Reading a nanobody interface with a copper chaperone

The target is a copper chaperone from the Bacteroidota/Chlorobiota group, or possibly one domain of it: MRIALITAVAALLSLASGAQETAKQQPTLVTTTFTVYGNCGTCKKNIERPFKEMRGVEKATWDKKTKQFTITYDPSVLTERRIKEIIAEQGYDTDDVKASDEAYGKLPKCCRYRDGNSHDEH

The starting binder is a nanobody of 121 residues: QVQLQESGGGLVQPGGSLRLSCAASGRIGSRYAMSWFRQAPGKEREFVATAAWYSDIAFYADSVQGRFTVSRDNAKNTVYLQMNSLKPEDTAVYYCAINVFRSGEPSTLYWGQGTQVTVSS

The two are predicted to dock like this:
Amino acid sequence: MRIALITAVAALLSLASGAQETAKQQPTLVTTTFTVYGNCGTCKKNIERPFKEMRGVEKATWDKKTKQFTITYDPSVLTERRIKEIIAEQGYDTDDVKASDEAYGKLPKCCRYRDGNSHDEH
Amino acid sequence: QVQLQESGGGLVQPGGSLRLSCAASGRIGSRYAMSWFRQAPGKEREFVATAAWYSDIAFYADSVQGRFTVSRDNAKNTVYLQMNSLKPEDTAVYYCAINVFRSGEPSTLYWGQGTQVTVSS
């Protein structure tokens, strides 16, 4: 009667320790928001496309009205700087990283936001 | 912490002008973008204008292109929005926002409380 109580307590402590170690290995995701100066629905597709199946990215969205890009990602895989560089390689200026003139110049005419064109004609 | 102090809103007739300003203070460093947004009643917030920190380039929403001018005084950490040829559809709360860039960390976005601009005859 009195001997069985001691063995049950030891088993519970062992299980708790294992659960704590497993929880420490889960990735901590970061969400960040910054401005990308696209102008249309085609820009939305182009800005979001590199991230849609990229390892370490949970979600990436660009809002045409606010020009805000929001991304949830694993900071052990990507940095915000690298995310902005990927967007700039598609031809889109961000609030921190400028696209090269060459990358910008490859955009369709409807996406040429530096010229003030924001129409959704495409 | 970062603080934003907006001013310059008010009531104006169509065709009139207003100048908004927003001064940033606190731990902002030298690498940050300041932008103007607006939200009309019953509508989604929308981008208006920005001045990039890395160049003299400014970006505008199409609806304000040619009528609004954003400028920046880096010595005062202040951004201005000159609004000319104002129309009734420019009526909104105008928000200043600052995005602060920190090496090796995610940037941090801060919002002002907004200033009302009303364009009505």

The site on the target includes an acidic loop from D93 to K98, strand residues from V30 to T35, the stretch from K65 to Q68, the helical residues E80, R81 and K84, and the tyrosines Y37 and Y113. Numbering is sequential along each chain and follows no antibody scheme.

All structures here are computed rather than measured, so every effect on binding is a prediction. Each round makes substitutions in the baseline, meaning the best binder so far, and they are carried forward only if they improve on it.

Q: Binder Y54 in CDR2 hydrogen-bonds to the backbone of target T94 and lies along D95 to K98. In CDR3, P106 rests on target V30, and L109 grazes target T33 and Q68. Do Y54Q, P106V and L109V compromise predicted binding?

A: Yes, severely. The variant cannot be placed reliably on the target, so its contacts are unknown. Losing the broad tyrosine ring is one plausible cause.

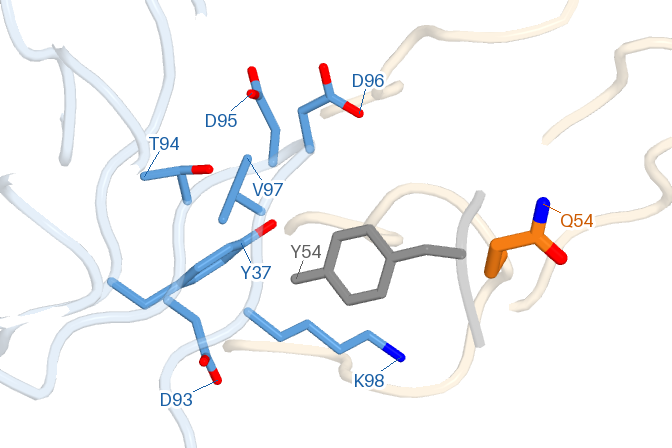
Y54Q is shown with the old side chain gray, the new one orange, and target Y37 and D93 to K98 blue. These views use one predicted model apiece and draw its polar contacts as dashes; the discussion ignores those that don't recur across predictions.

Q: Binder W53 in CDR2 brushes target D95 and D96, while F101 in CDR3 sits against both. Is W53F with F101R beneficial, detrimental or neutral?

A: Strongly detrimental, by prediction. No dependable binding arrangement emerges to explain why. Arginine might seem suited to the two aspartates, but target R81 and K84 are nearby and could repel it.

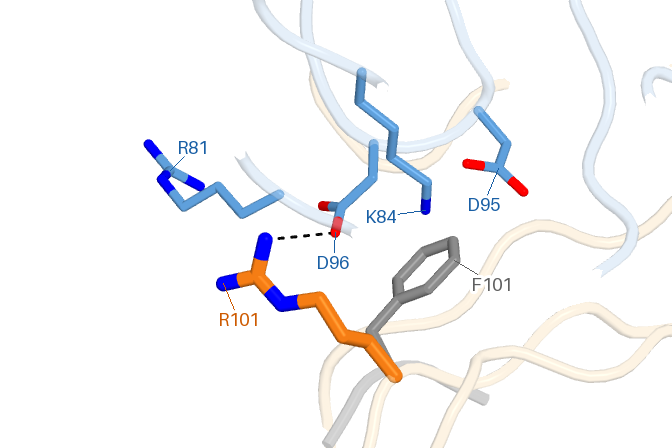
F101R is shown with target R81, K84, D95 and D96.

Q: Binder F59 in CDR2 contacts target Y37, D93 and Y113, and L109 just reaches target T33 and Q68. Is predicted binding enhanced by F59Y with L109Q?

A: Yes, enhanced, and both enter the baseline. Y59 keeps the ring contacts and adds a hydrogen bond to target D93, while Q109 forms one to target Q68. Each supplies a polar group where the target has a partner available, so either or both may account for the gain.

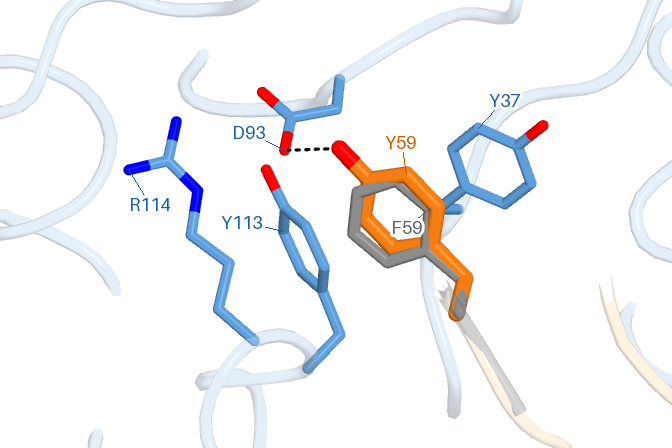
F59Y is shown with target Y37, D93, Y113 and R114.

Q: Binder Y59 now has those ring contacts and its bond to target D93. S107 in CDR3 hydrogen-bonds to target E80 through both backbone and side chain. Gain, loss or no change from Y59L with S107Y?

A: A large predicted loss, with no trustworthy placement. Leucine offers neither ring nor hydroxyl, and tyrosine may be too bulky for the space serine occupies.

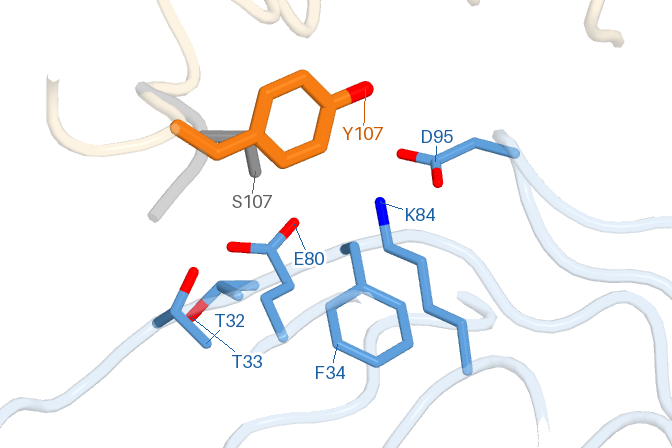
S107Y, laid onto the earlier design's pose, is shown with target T32 to F34, E80 and K84.

Q: Binder Y54 lines the target's acidic loop, S107 bonds to target E80, and P106 now skims target V30, T32, Y73 and E80. Would Y54N, P106Q and S107Y be a gain or a loss for predicted binding?

A: A loss, and a large one. The binder shifts, N54 has no lasting contact, and Q106 and Y107 touch the target only lightly. Binder A33 settles against target D95, but R31 loses its salt bridge to target D96 and W53 its bond to the D95 backbone. The likely problem is that the loop and helix contacts are disturbed together.

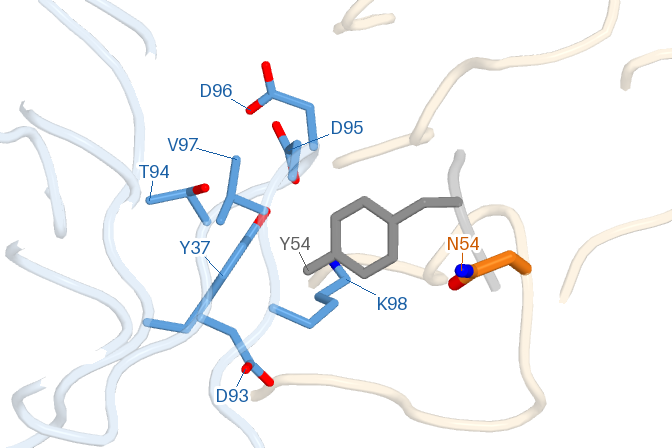
Y54N is shown with target Y37 and D93 to K98.

Q: Binder Y59 bonds to target D93, and F101 covers target D95 and D96. Do Y59F and F101V leave predicted affinity intact?

A: No, predicted affinity drops sharply. F59 keeps the ring contacts without the hydrogen bond, and V101 reaches only target D96. Binder Y54 also loses touch with target V97, and I57 with target K98. The missing hydroxyl and the smaller side chain probably both loosen the hold on this loop.

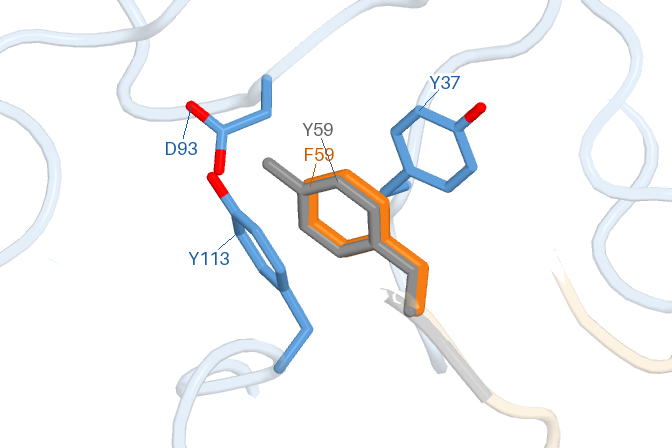
Y59F is shown with target Y37, D93 and Y113.

Q: Binder A33 in CDR1 grazes target D95, W53 bonds to that residue's backbone, and Y59 bonds to target D93. N99 in CDR3 hydrogen-bonds to target D95 and the target T33 backbone. Do A33S, W53S, Y59F and N99R compromise predicted binding?

A: Yes, greatly. S33 and S53 both bond to target D95, but R99 gives up that partner, keeping the backbone bond and leaning on target F34. F59 lacks the bond to target D93, Q109 loses target Q68, and binder F37 parts from target T66. The new bonds apparently cannot offset these losses.

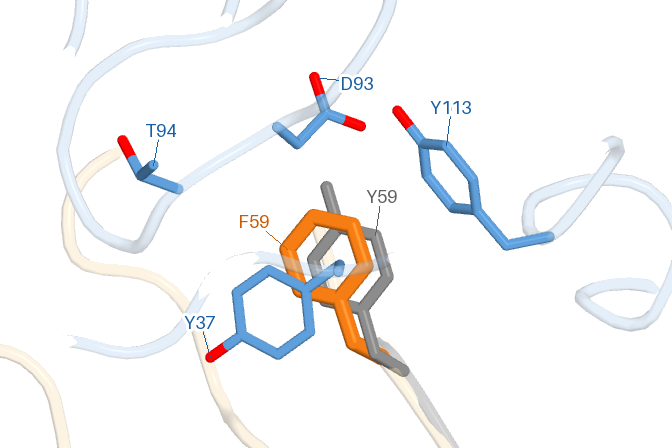
Y59F is shown with target Y37, D93, T94 and Y113.

Q: Binder T50 in CDR2 touches target Y37, Y59 spans target Y37, D93 and Y113, and P106 has only glancing contacts around target V30. Are T50I, Y59P and P106G together beneficial, detrimental or neutral?

A: Highly detrimental to predicted binding. I50 adds contacts with target T35 and D95, but P59 keeps only target Y37, G106 merely brushes target E80, and binder F47, W53 and I57 each lose a contact. Proline cannot match the reach of tyrosine and may distort the backbone.

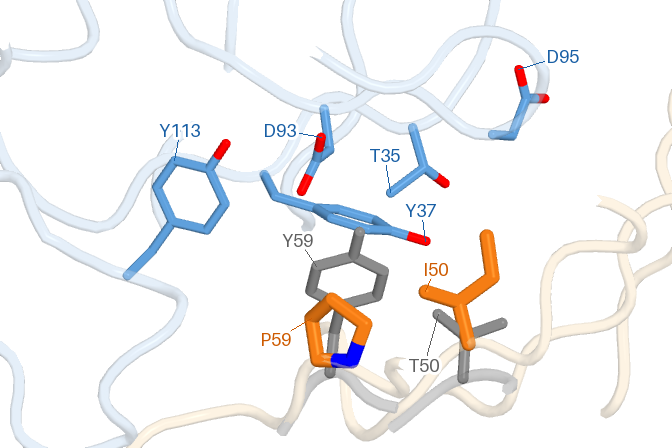
Y59P and T50I are shown with target T35, Y37, D93, D95 and Y113.

Q: Binder R31 in CDR1 forms a salt bridge with target D96 but lies near the positive target R81. N99 bonds to target D95 and the target T33 backbone. Is predicted binding enhanced by R31D with N99F?

A: No, much diminished. D31 finds no stable partner and F99 only grazes target T35 and D95. Binder Y54 loses some packing, and Q109 its hydrogen bond. Removing a possible repulsion seems not to repay the lost salt bridge and hydrogen bonds.

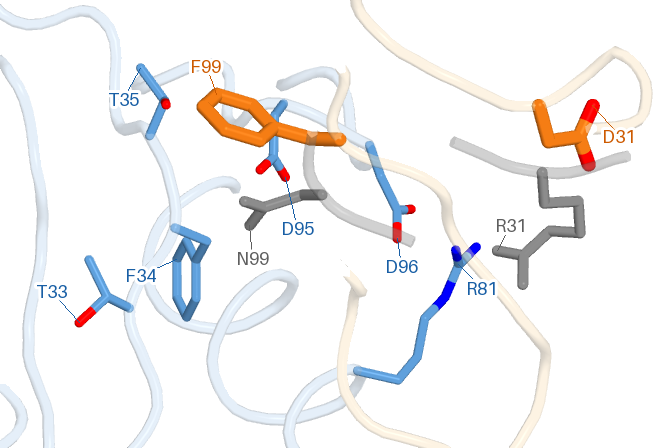
N99F and R31D are shown with target T33 to T35, R81, D95 and D96.

Q: Binder A33 lightly touches target D95, T50 rests on target Y37, S107 bonds to target E80, and S103 in CDR3 has no regular partner. Gain, loss or no change from A33T, T50D, S103D and S107T?

A: A predicted gain, and all four join the baseline. Binder T33 fits against target D95 and bonds to its backbone, D50 bonds to target Y37, and T107 adds a bond to target K84 while keeping E80. D103 stays free. Binder A52 now meets target D95, though W53 loses its backbone bond there and I57 eases off target K98. Small polar side chains probably help by adding bonds without crowding, but none can be credited alone.

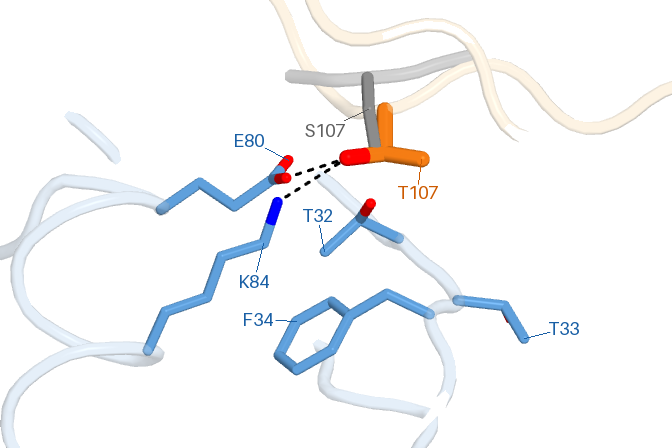
S107T is shown with target T32 to F34, E80 and K84.

Q: Binder Y32 in CDR1 makes no consistent contact, F101 lies on target D95 and D96, and E105 in CDR3 skims target E80. Do Y32N, F101H and E105V leave predicted affinity intact?

A: No, predicted affinity actually increases, and this becomes the baseline. H101 stays against target D96 and hydrogen-bonds to target K84 and D95, while N32 and V105 add no contacts. A polar ring plausibly suits this charged patch, and removing a negative charge near target E80 may also help.

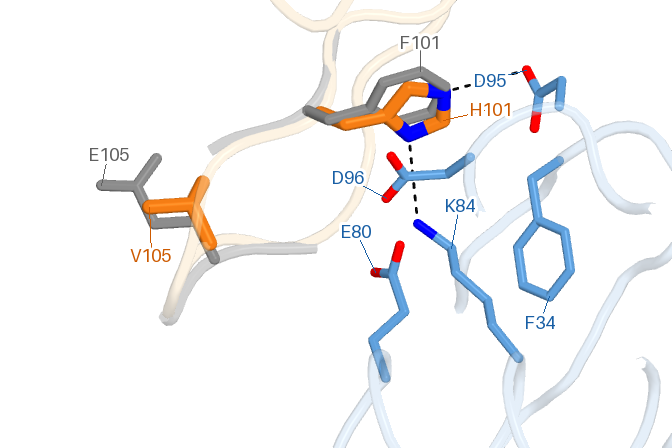
F101H and E105V are shown with target F34, E80, K84, D95 and D96.

Q: Binder R31 pairs with target D96, Y54 and Y59 hold the target's acidic loop, and V105 brushes target E80. Would R31F, Y54K, Y59G and V105I be a gain or a loss?

A: A heavy predicted loss. The complex is too uncertain to read contacts from, but removing a salt bridge and both tyrosine rings probably leaves too little grip on the loop.

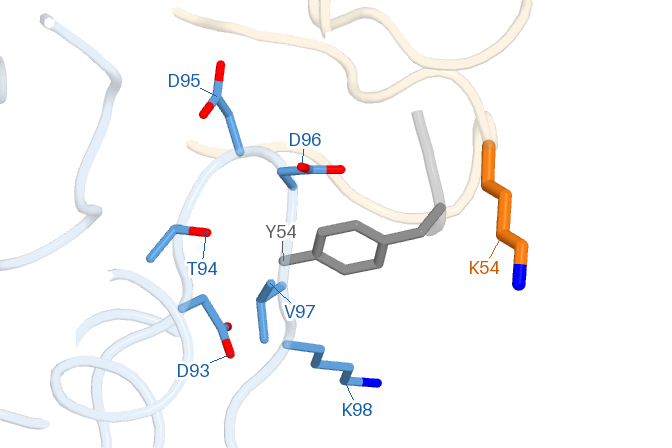
Y54K, laid onto the earlier design's pose, is shown with target D93 to K98.

Q: Binder Y54 bonds to the target T94 backbone, Y59 to target D93, H101 to target K84 and D95, and T107 to target T32, E80 and K84. Do Y54R, Y59F, H101F and T107S compromise predicted binding?

A: Yes, badly, and no reliable arrangement is found. Three substitutions undo parts of earlier gains, yet those residues allowed a defined interface in the starting design. That casts suspicion on Y54R without isolating it.

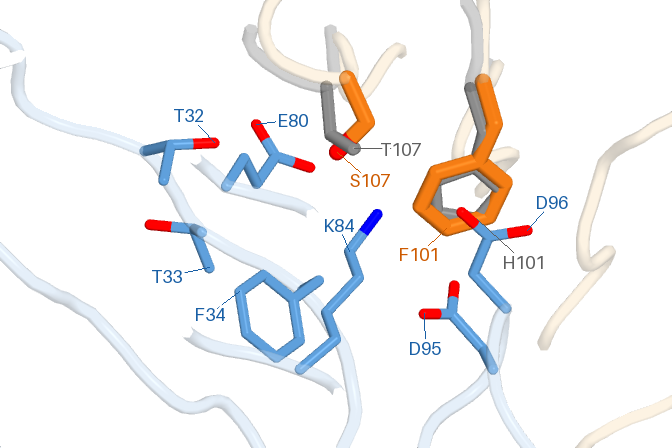
T107S and H101F, laid onto the earlier design's pose, are shown with target T32, E80, K84, D95 and D96.

Q: Binder Y54 runs along target T94 to K98, I57 in CDR2 just reaches target K98, and P106 sits on target V30. Are Y54W, I57A and P106Y together beneficial, detrimental or neutral?

A: Very detrimental, by prediction. With no settled placement, contacts cannot explain the result, though the larger rings at 54 and 106 may not fit.

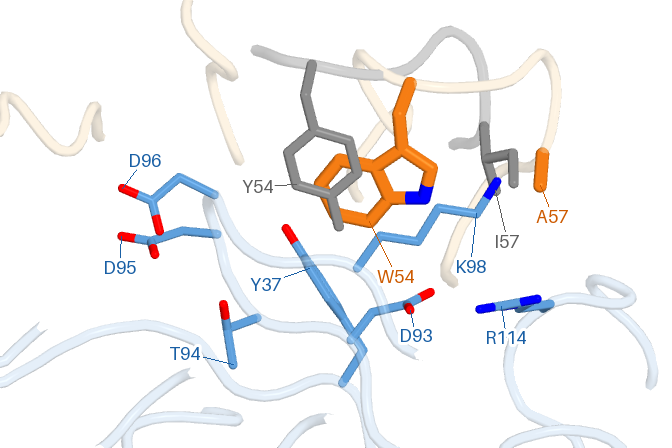
Y54W and I57A are shown with target Y37, D93 to D96, K98 and R114.

Q: Binder D50 bonds to target Y37, Y54 to the target T94 backbone, and N99 to target D95. Is predicted binding enhanced by D50N, Y54F and N99G?

A: No, greatly diminished. N50 preserves its contacts, but F54 loses the hydrogen bond despite keeping most of the packing, and G99 falls out of contact. Binder H101 trades target K84 for more contact with D95, while A52 and P106 lose their packing. The missing polar groups at 54 and 99 are the likelier causes.

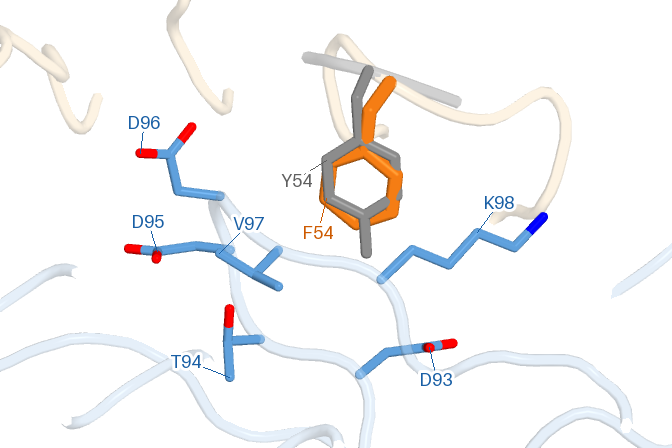
Y54F is shown with target D93 to K98.

Q: Binder W53 now bonds to target D96, H101 bridges target K84 and D95, T107 bonds to target T32, E80 and K84, and R102 in CDR3 has no lasting contact. Gain, loss or no change from W53S, H101F, R102S and T107S?

A: A large predicted loss. The binder sits differently, with F101 against target E85, S107 bonded to target R82, and S53 and S102 unengaged. The lost bonds around target K84 and the acidic loop may have been steadying the earlier orientation.

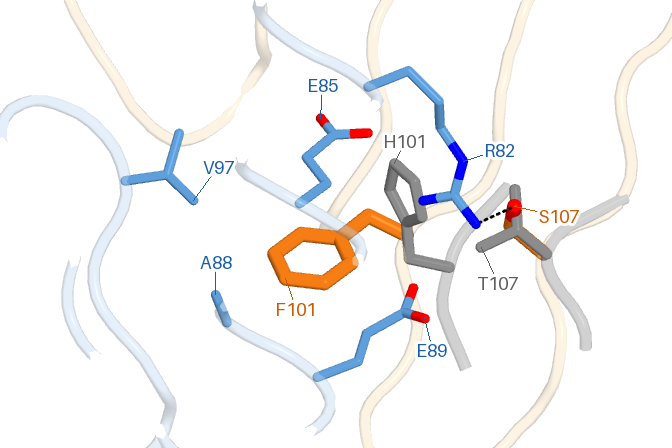
H101F and T107S, with the old binder laid onto the new pose, are shown with target R82, E85, A88, E89 and V97.

The best design is the baseline from round 11, with predicted binding far better than the start. It carries Y32N, A33T, T50D, F59Y, F101H, S103D, E105V, S107T and L109Q.

Its sequence is: QVQLQESGGGLVQPGGSLRLSCAASGRIGSRNTMSWFRQAPGKEREFVADAAWYSDIAYYADSVQGRFTVSRDNAKNTVYLQMNSLKPEDTAVYYCAINVHRDGVPTTQYWGQGTQVTVSS

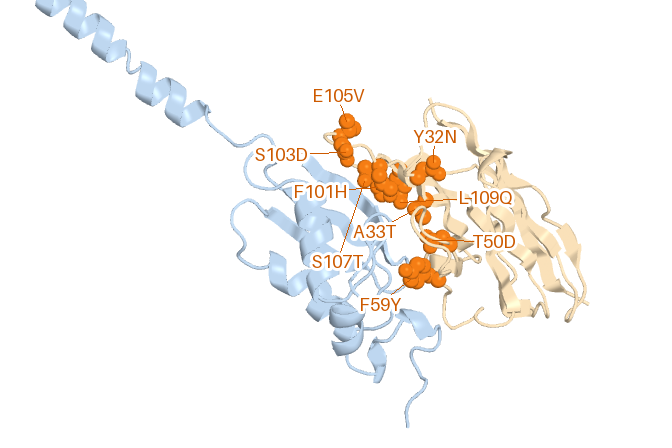
The final complex is shown with the target pale blue, the binder pale orange, and side chains that differ from the start as orange spheres.

The predictions favor a binder that meets the target's acidic loop with side chains able both to pack and to hydrogen-bond. That means tyrosine at 54 along target T94 to K98, tyrosine at 59 against target Y37, D93 and Y113, and histidine at 101 between target K84 and D95. Binder T33 and N99 add compact polar contacts with target D95, while R31 and W53 engage target D96.

Around that core, they favor a hydrogen-bonding residue at 50 for target Y37, threonine at 107 for target E80 and K84, glutamine at 109 for target Q68, and proline at 106 beside target V30. Binder framework residues F37, E46 and F47 cover target K65 to Q68, though no substitution tests them.

The predictions disfavor variants that replace either key tyrosine, even with another aromatic residue, strip the amide from position 99, or put a bulky ring at 107. Variants that add positive charge beside the acidic loop also fare poorly. Because every round combines substitutions, these preferences are inferences, and together they suggest that fit and well-placed hydrogen bonds matter more here than opposite charge alone.